Biochemist: The target is a CRM domain-containing protein: MIQLSSKERAFLRKLAHNLEPIVRIGKDGIDENVLKSIAEVVKKRELIKVKILQNSSVEIDREMADEIARDTKSVFVDRIGKILIFFKPKTTKDAKITPEFNEFRKSRKNKR

The starting binder is a nanobody, numbered sequentially along its chain: EVQLVESGGGLVQAGGSLRLSCVASGIGSGIDNVAWYRQPPGNERDWVATILPRSSTYADSVKGRFTVSRDNAKNTLYLQMNSLEPEDTATYYCWDYDRRIWGQGTLVTVSS

A model of the two together, with the target as the first chain:
């Protein structure tokens, strides 16, 4: 799994700004079906939002978010309120987010 | 251009059942990532359920009563609604996450 710098996390948060949450966590918390949904969509979409619904009593701290990322073979980017952001690099030609992330990472190292 | 058309709404007594359909049409109209939403009279649209190729999730208020399914050969998604309550009264919409399009909606009225 890749590791993200704070600037890389901020870049991904910016790209995620207009994304609609596609997976939601309700009162039943994070079960096998939620994990399967996250893994399925992050693989195809690269960058996703997961929403913790208002009626949920689920507490997801940093350690639990990192565990979700490991279980879904993705990387936890950040939490903004009840929104969790996950990223999974995609190496196929149809990738849309990963090329922009790679260019950001490259341009930061080559800054003059 | 792809269009979504919902149908199957109507008037039903509390405790009854309805099955809604969402049909996608147009060139390239395969549907993978779709949600059902509902808008109660005088309120905002609320998420009901999401169906992904290999998984589905539900709002807490409908779990156990509503079931989503799909027929990919017909480009059709279904929402089976059982044990209907007056609080389920709403216009029901389908939403395609990939194309960011809504259907026109179908009205469900549940009388006590």

Where do they meet?

Structural biologist: On a target surface combining a loop around E20 and I22, a strand bearing R24, and a helical stretch from N33 to R45. All three CDRs and some framework residues take part. Every structure and outcome here is computed, with no experiment behind it.

Biochemist: The first candidate changes S to Y at position 55 in CDR2 and W to K at position 95 in CDR3. What happens?

Structural biologist: Computed binding goes down. S55 hydrogen-bonds to target S37 and E40, while W95 only grazes E20. The candidate has no reliable pose, so neither mutation can be singled out.

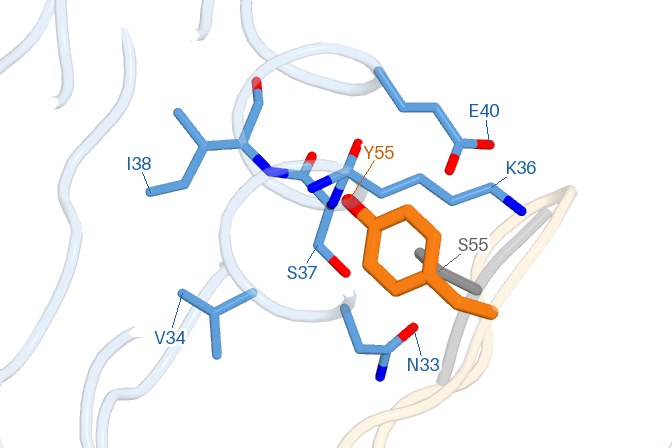
S to Y at position 55, overlaid near target S37 and E40, with old side chains gray, new ones orange and target residues blue. The close-ups each come from a single predicted structure, whose polar contacts are dashed; the discussion ignores those that don't recur across predictions.

Biochemist: What about L to W at position 52, with R to Q at position 100?

Structural biologist: That is predicted to destabilize the complex. L52 rests against target I22, S37 and V41, and R100 hydrogen-bonds to the target's N18 backbone. Tryptophan may be too bulky, though the new placement is uncertain.

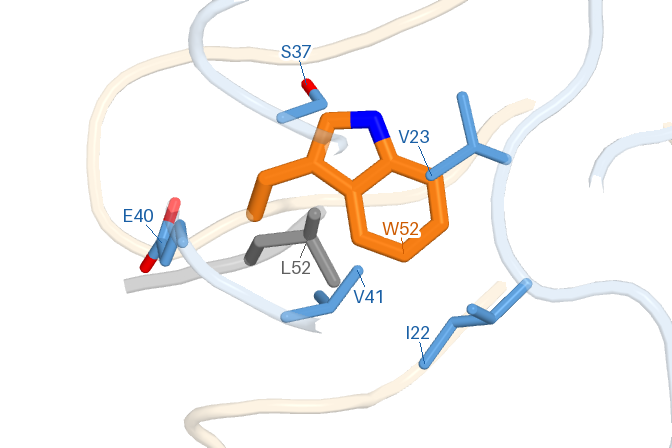
L to W at position 52, overlaid near target I22, S37 and V41.

Biochemist: And T to G at position 50, plus D to R at position 98?

Structural biologist: The pair is computed to be unfavorable. T50 hardly reaches the target, but D98 forms a salt bridge with target R45. Reversing that charge could cause repulsion, although no dependable pose shows it.

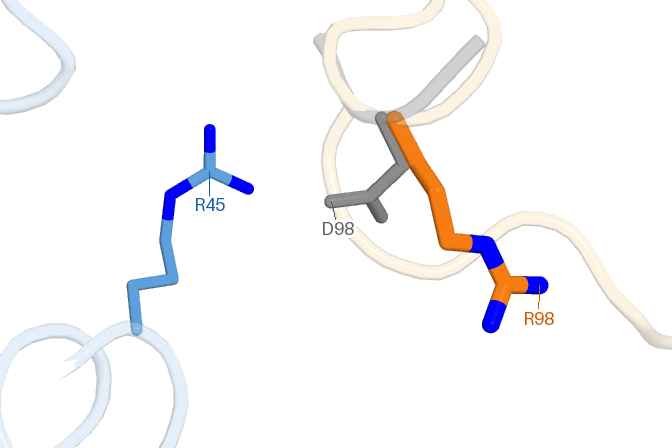
D to R at position 98, overlaid near target R45.

Biochemist: P to E at position 53, with R to F at position 100?

Structural biologist: A weaker binder is expected, its position unresolved. P53 lies against target E40, where another acid might be repelled, and phenylalanine cannot supply arginine's hydrogen bond.

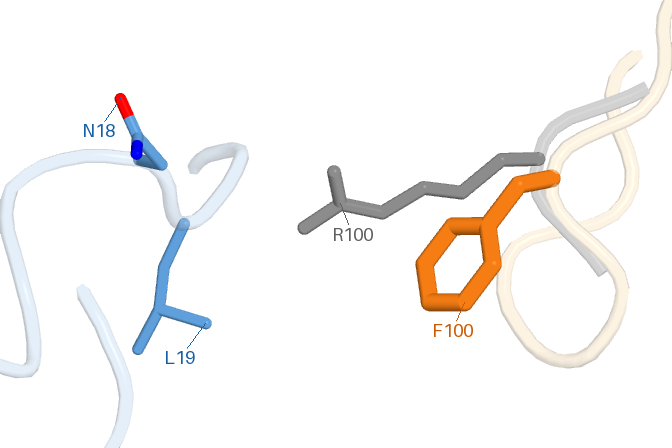
R to F at position 100, overlaid near target N18 and L19.

Biochemist: Take S to N at position 55, W to N at 95, Y to Q at 97 and R to Y at 100.

Structural biologist: Computed binding falls, with no convincing pose. Y97 sits on target E20 and I22 and hydrogen-bonds to R24. Losing its ring may matter, but four mutations obscure the cause.

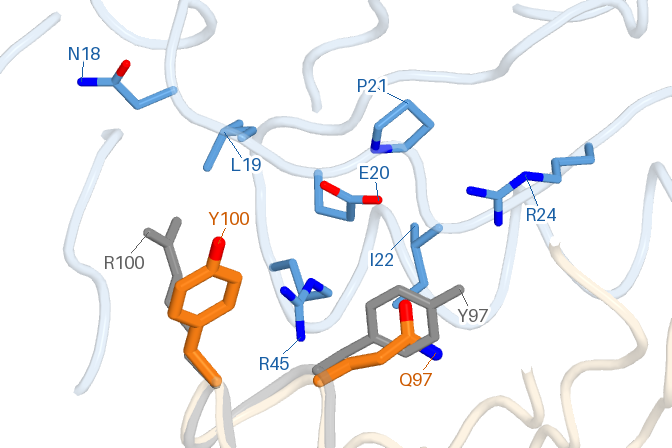
Y to Q at position 97 and R to Y at 100, overlaid near target N18, I22 and R24.

Biochemist: How about P to A at position 53, S to R at 55, Y to W at 97 and D to N at 98?

Structural biologist: These are predicted to destabilize the complex, and docking is ambiguous. Among other changes, asparagine removes the charge that pairs with target R45.

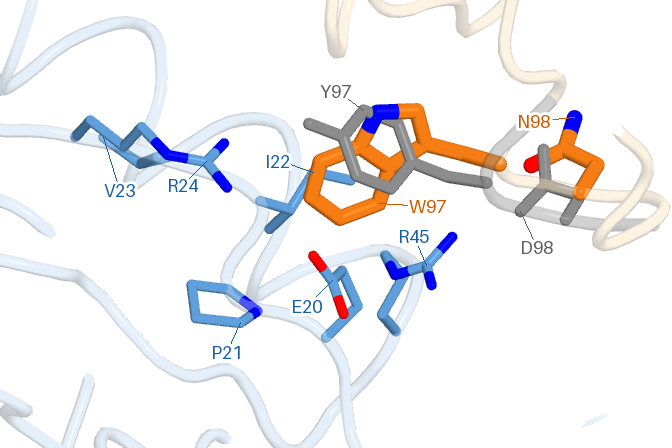
Y to W at position 97 and D to N at 98, overlaid near target I22 and R45.

Biochemist: L to Y at position 52, P to G at 53, R to K at 54 and W to H at 95?

Structural biologist: The set is computed to be unfavorable, without a settled pose. The backbone of R54 hydrogen-bonds to target K36 and E40, and replacing the adjacent proline with glycine might loosen that loop.

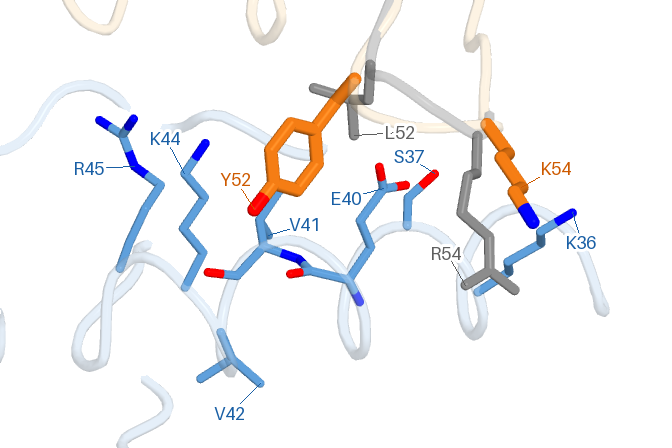
L to Y at position 52 and R to K at 54, overlaid near target K36, E40 and V41.

Biochemist: D to Y at position 32 in CDR1, T to W at 50, R to Q at 54 and S to G at 55?

Structural biologist: This candidate is expected to be a weaker binder. It gives up the acid that pairs with target K44 and the hydroxyl at binder position 55, and cannot be placed with confidence.

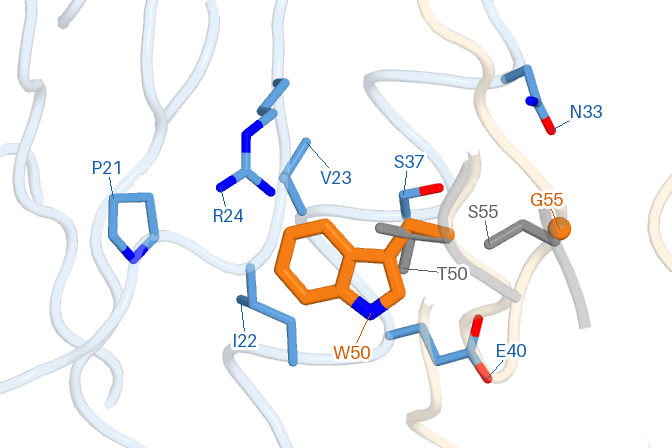
T to W at position 50 and S to G at 55, overlaid near target I22, R24 and S37.

Biochemist: D to E at position 32, with S to F at position 55?

Structural biologist: Computed binding goes up, making this the best design so far. E32 keeps the salt bridge to target K44, and F55 trades hydrogen bonds for packing on target V34 and S37. Binder T57 gains contacts with target R24 and binder D60 with target N55, while Y97 loses its bond to R24. The benefit may come from this broader rearrangement.

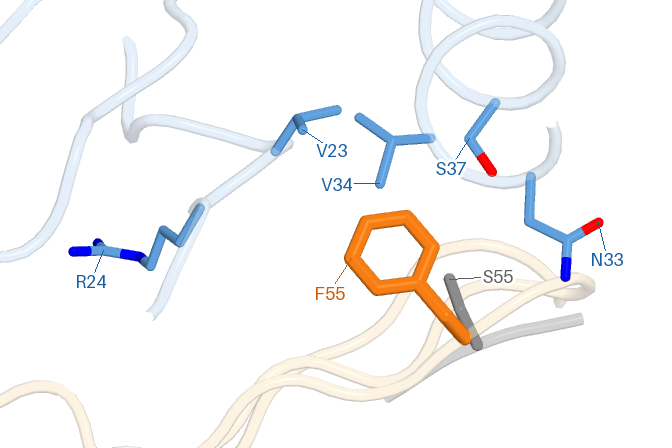
S to F at position 55 near target V34 and S37, with the old binder overlaid.

Biochemist: Building on that, N to L at position 33 and Y to F at position 97?

Structural biologist: They are predicted to destabilize the complex, leaving its geometry uncertain. Binder N33 lies on target I22. The hydroxyl of Y97 apparently supplies a hydrogen bond to the target's P21 backbone, which phenylalanine cannot make.

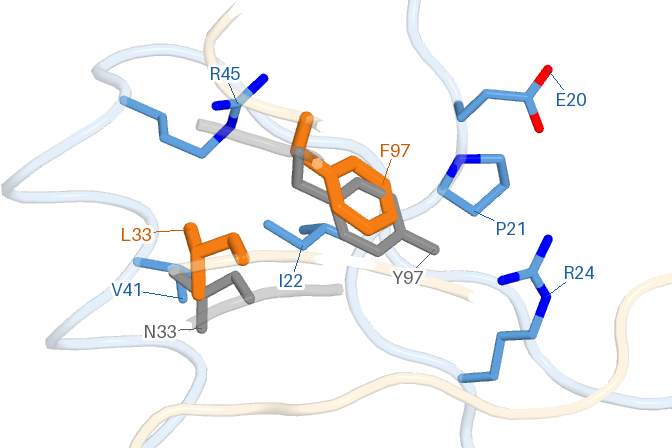
Y to F at position 97 and N to L at 33, near target P21 and I22.

Biochemist: Y to F at position 97 again, now with D to Y at position 98?

Structural biologist: Computed binding drops sharply, and no trustworthy pose emerges. Besides the hydroxyl, this removes an acid now bridging both target K44 and R45, plausibly a costly loss.

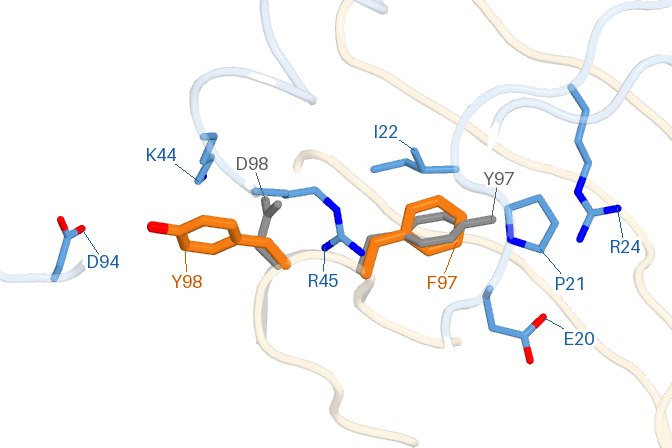
Y to F at position 97 and D to Y at 98, overlaid near target P21, K44 and R45.

Biochemist: N to D at position 33, F to T at 55, S to T at 56 and T to N at 57?

Structural biologist: A much stronger binder is expected, and it becomes the best design so far. D33 stays on target I22 and adds salt bridges to K44 and R45. T55 hydrogen-bonds to target S37, and the T56 backbone to target N33, while N57 lets go of target R24. Binder L52 and P53 gain packing on the helix, and R54 leaves the like-charged target K36 but loses a salt bridge to E40. The credit belongs to the group.

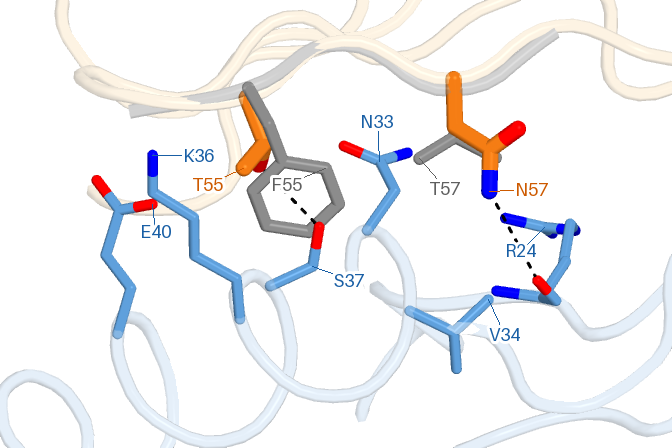
F to T at position 55 and T to N at 57 near target N33 and S37, with the old binder overlaid.

Biochemist: From there, D to L at position 33 and N to S at position 57?

Structural biologist: The combination is computed to be unfavorable. L33 still touches target I22, K44 and R45 but forms no salt bridges, suggesting that charge matters here. Position 57 stays marginal. Binder Y37 also loses target E20, and Y97 its bond to target P21.

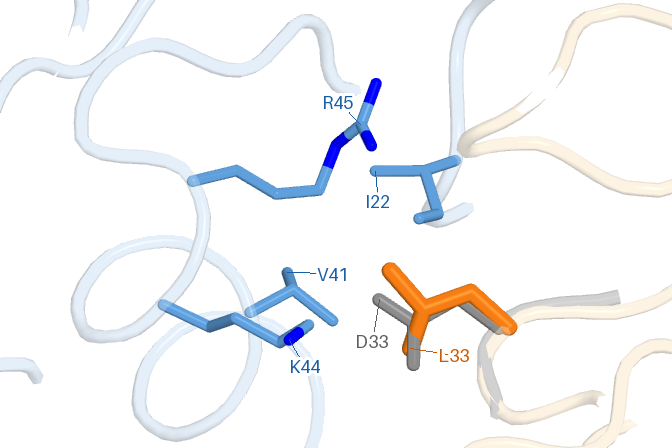
D to L at position 33, near target I22, K44 and R45.

Biochemist: R to S at position 54 alone?

Structural biologist: Computed binding is essentially unchanged, so R54 stays. The backbone bond to target E40 survives, and serine replaces packing there with another hydrogen bond. The long side chain seems dispensable.

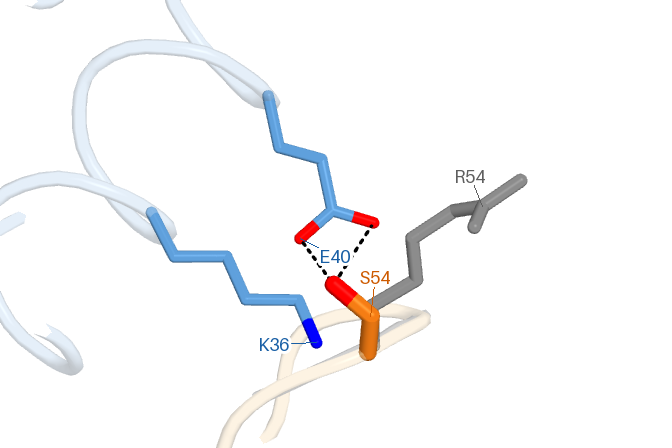
R to S at position 54, near target K36 and E40.

Biochemist: T to N at position 50, with N to L at position 57?

Structural biologist: That is predicted to destabilize the complex. N50 gains a hydrogen bond to the target's I22 backbone, and L57 nestles against target V23, V34 and S37. Binder Y37 and R54 lose packing on target E20 and E40, respectively, but the contacts don't clearly explain the decline.

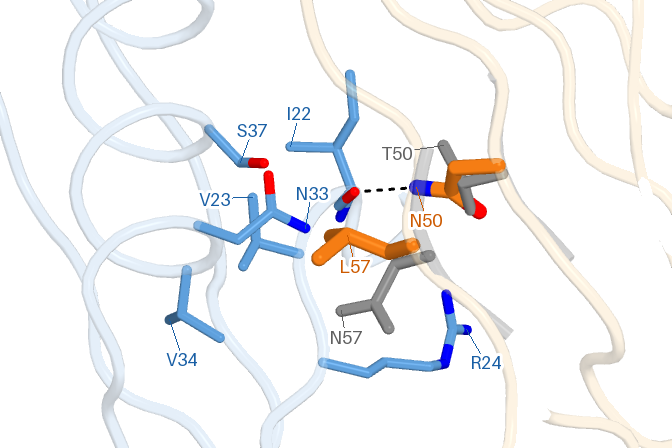
N to L at position 57 and T to N at 50, near target I22, V23 and V34.

Biochemist: G to S at position 30 in CDR1?

Structural biologist: It is computed to be neutral and isn't kept. Neither residue makes a lasting contact with the target.

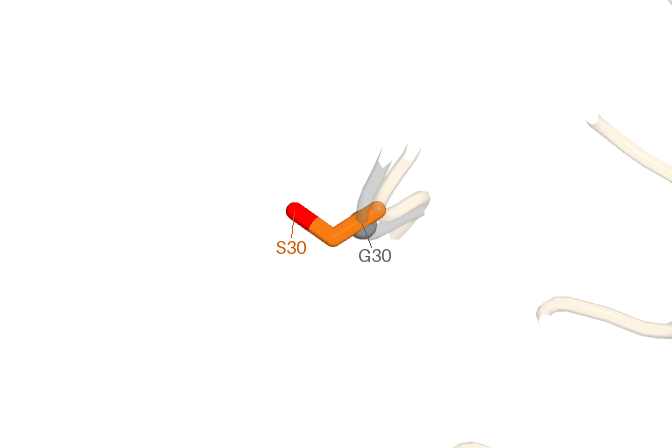
G to S at position 30, with no target residue close enough to draw.

Biochemist: W to R at position 95?

Structural biologist: This is predicted to stabilize the complex and gives the best design so far. Tryptophan merely leans on target E20, whereas arginine forms a salt bridge. That apparently outweighs Y37 losing target E20 and L52 losing target I22. The earlier lysine here came with another mutation on a different background, so it isn't a fair comparison.

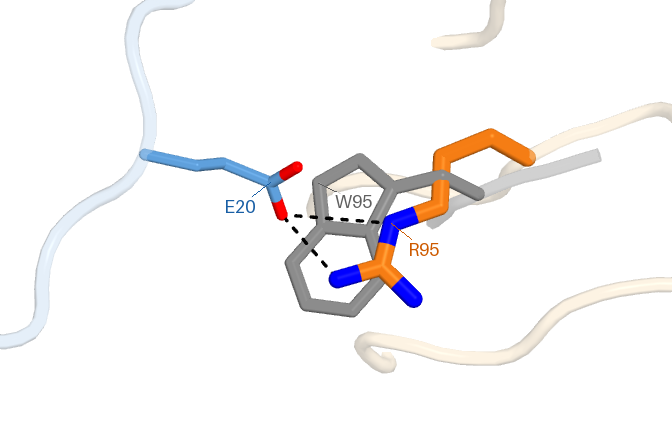
W to R at position 95, near target E20.

Biochemist: T to R at position 55, with D to E at position 98?

Structural biologist: Computed binding goes down. R55 loses threonine's hydrogen bonds to target S37 and E40 and sits beside the positive K36. E98 keeps the salt bridge to target K44 but not R45. Binder N57 and Y97 lose hydrogen bonds too. Either mutation could be responsible.

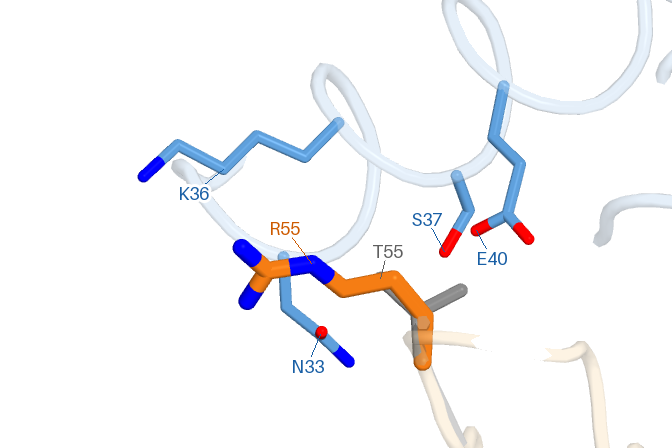
T to R at position 55, near target K36, S37 and E40.

Biochemist: Which design comes out best overall?

Structural biologist: The one carrying E32, D33, T55, T56, N57 and R95. It has a confidently modelled interface and is expected to be a much stronger binder than the start: EVQLVESGGGLVQAGGSLRLSCVASGIGSGIEDVAWYRQPPGNERDWVATILPRTTNYADSVKGRFTVSRDNAKNTLYLQMNSLEPEDTATYYCRDYDRRIWGQGTLVTVSS

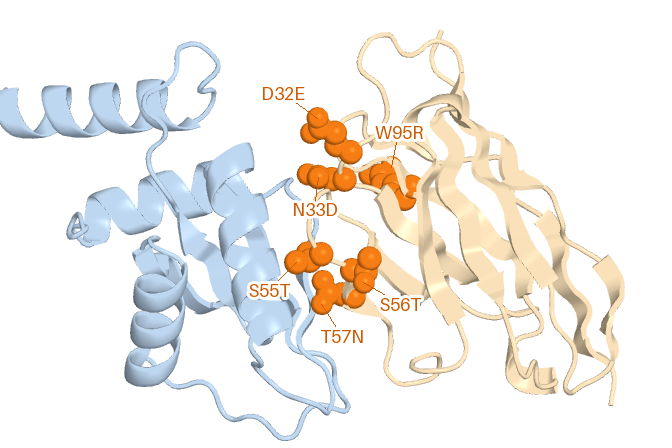
The final complex, with the target pale blue, the binder pale orange and mutated side chains as orange spheres.

Biochemist: So what does this target want?

Structural biologist: The predictions favor complementary charges: acids at binder positions 32, 33 and 98 facing target K44 and R45, and arginine at 95 facing target E20. Along the target's helix, they favor L52 and P53 for packing, with small polar residues at 55 to 57 for hydrogen bonds, although phenylalanine is also accommodated at 55. Y97 covers target E20 and I22, and every candidate replacing it fares worse, always alongside other mutations. Framework residues Y37, W47, D60 and K63, never varied, hold the target's R24, K27 and D28 region.

The predictions argue against removing those acids, lengthening D98, or putting large aromatics at 52 or arginine at 55, though all that evidence comes from combined mutations. Positions 30 and 54 tolerate serine without a computed gain.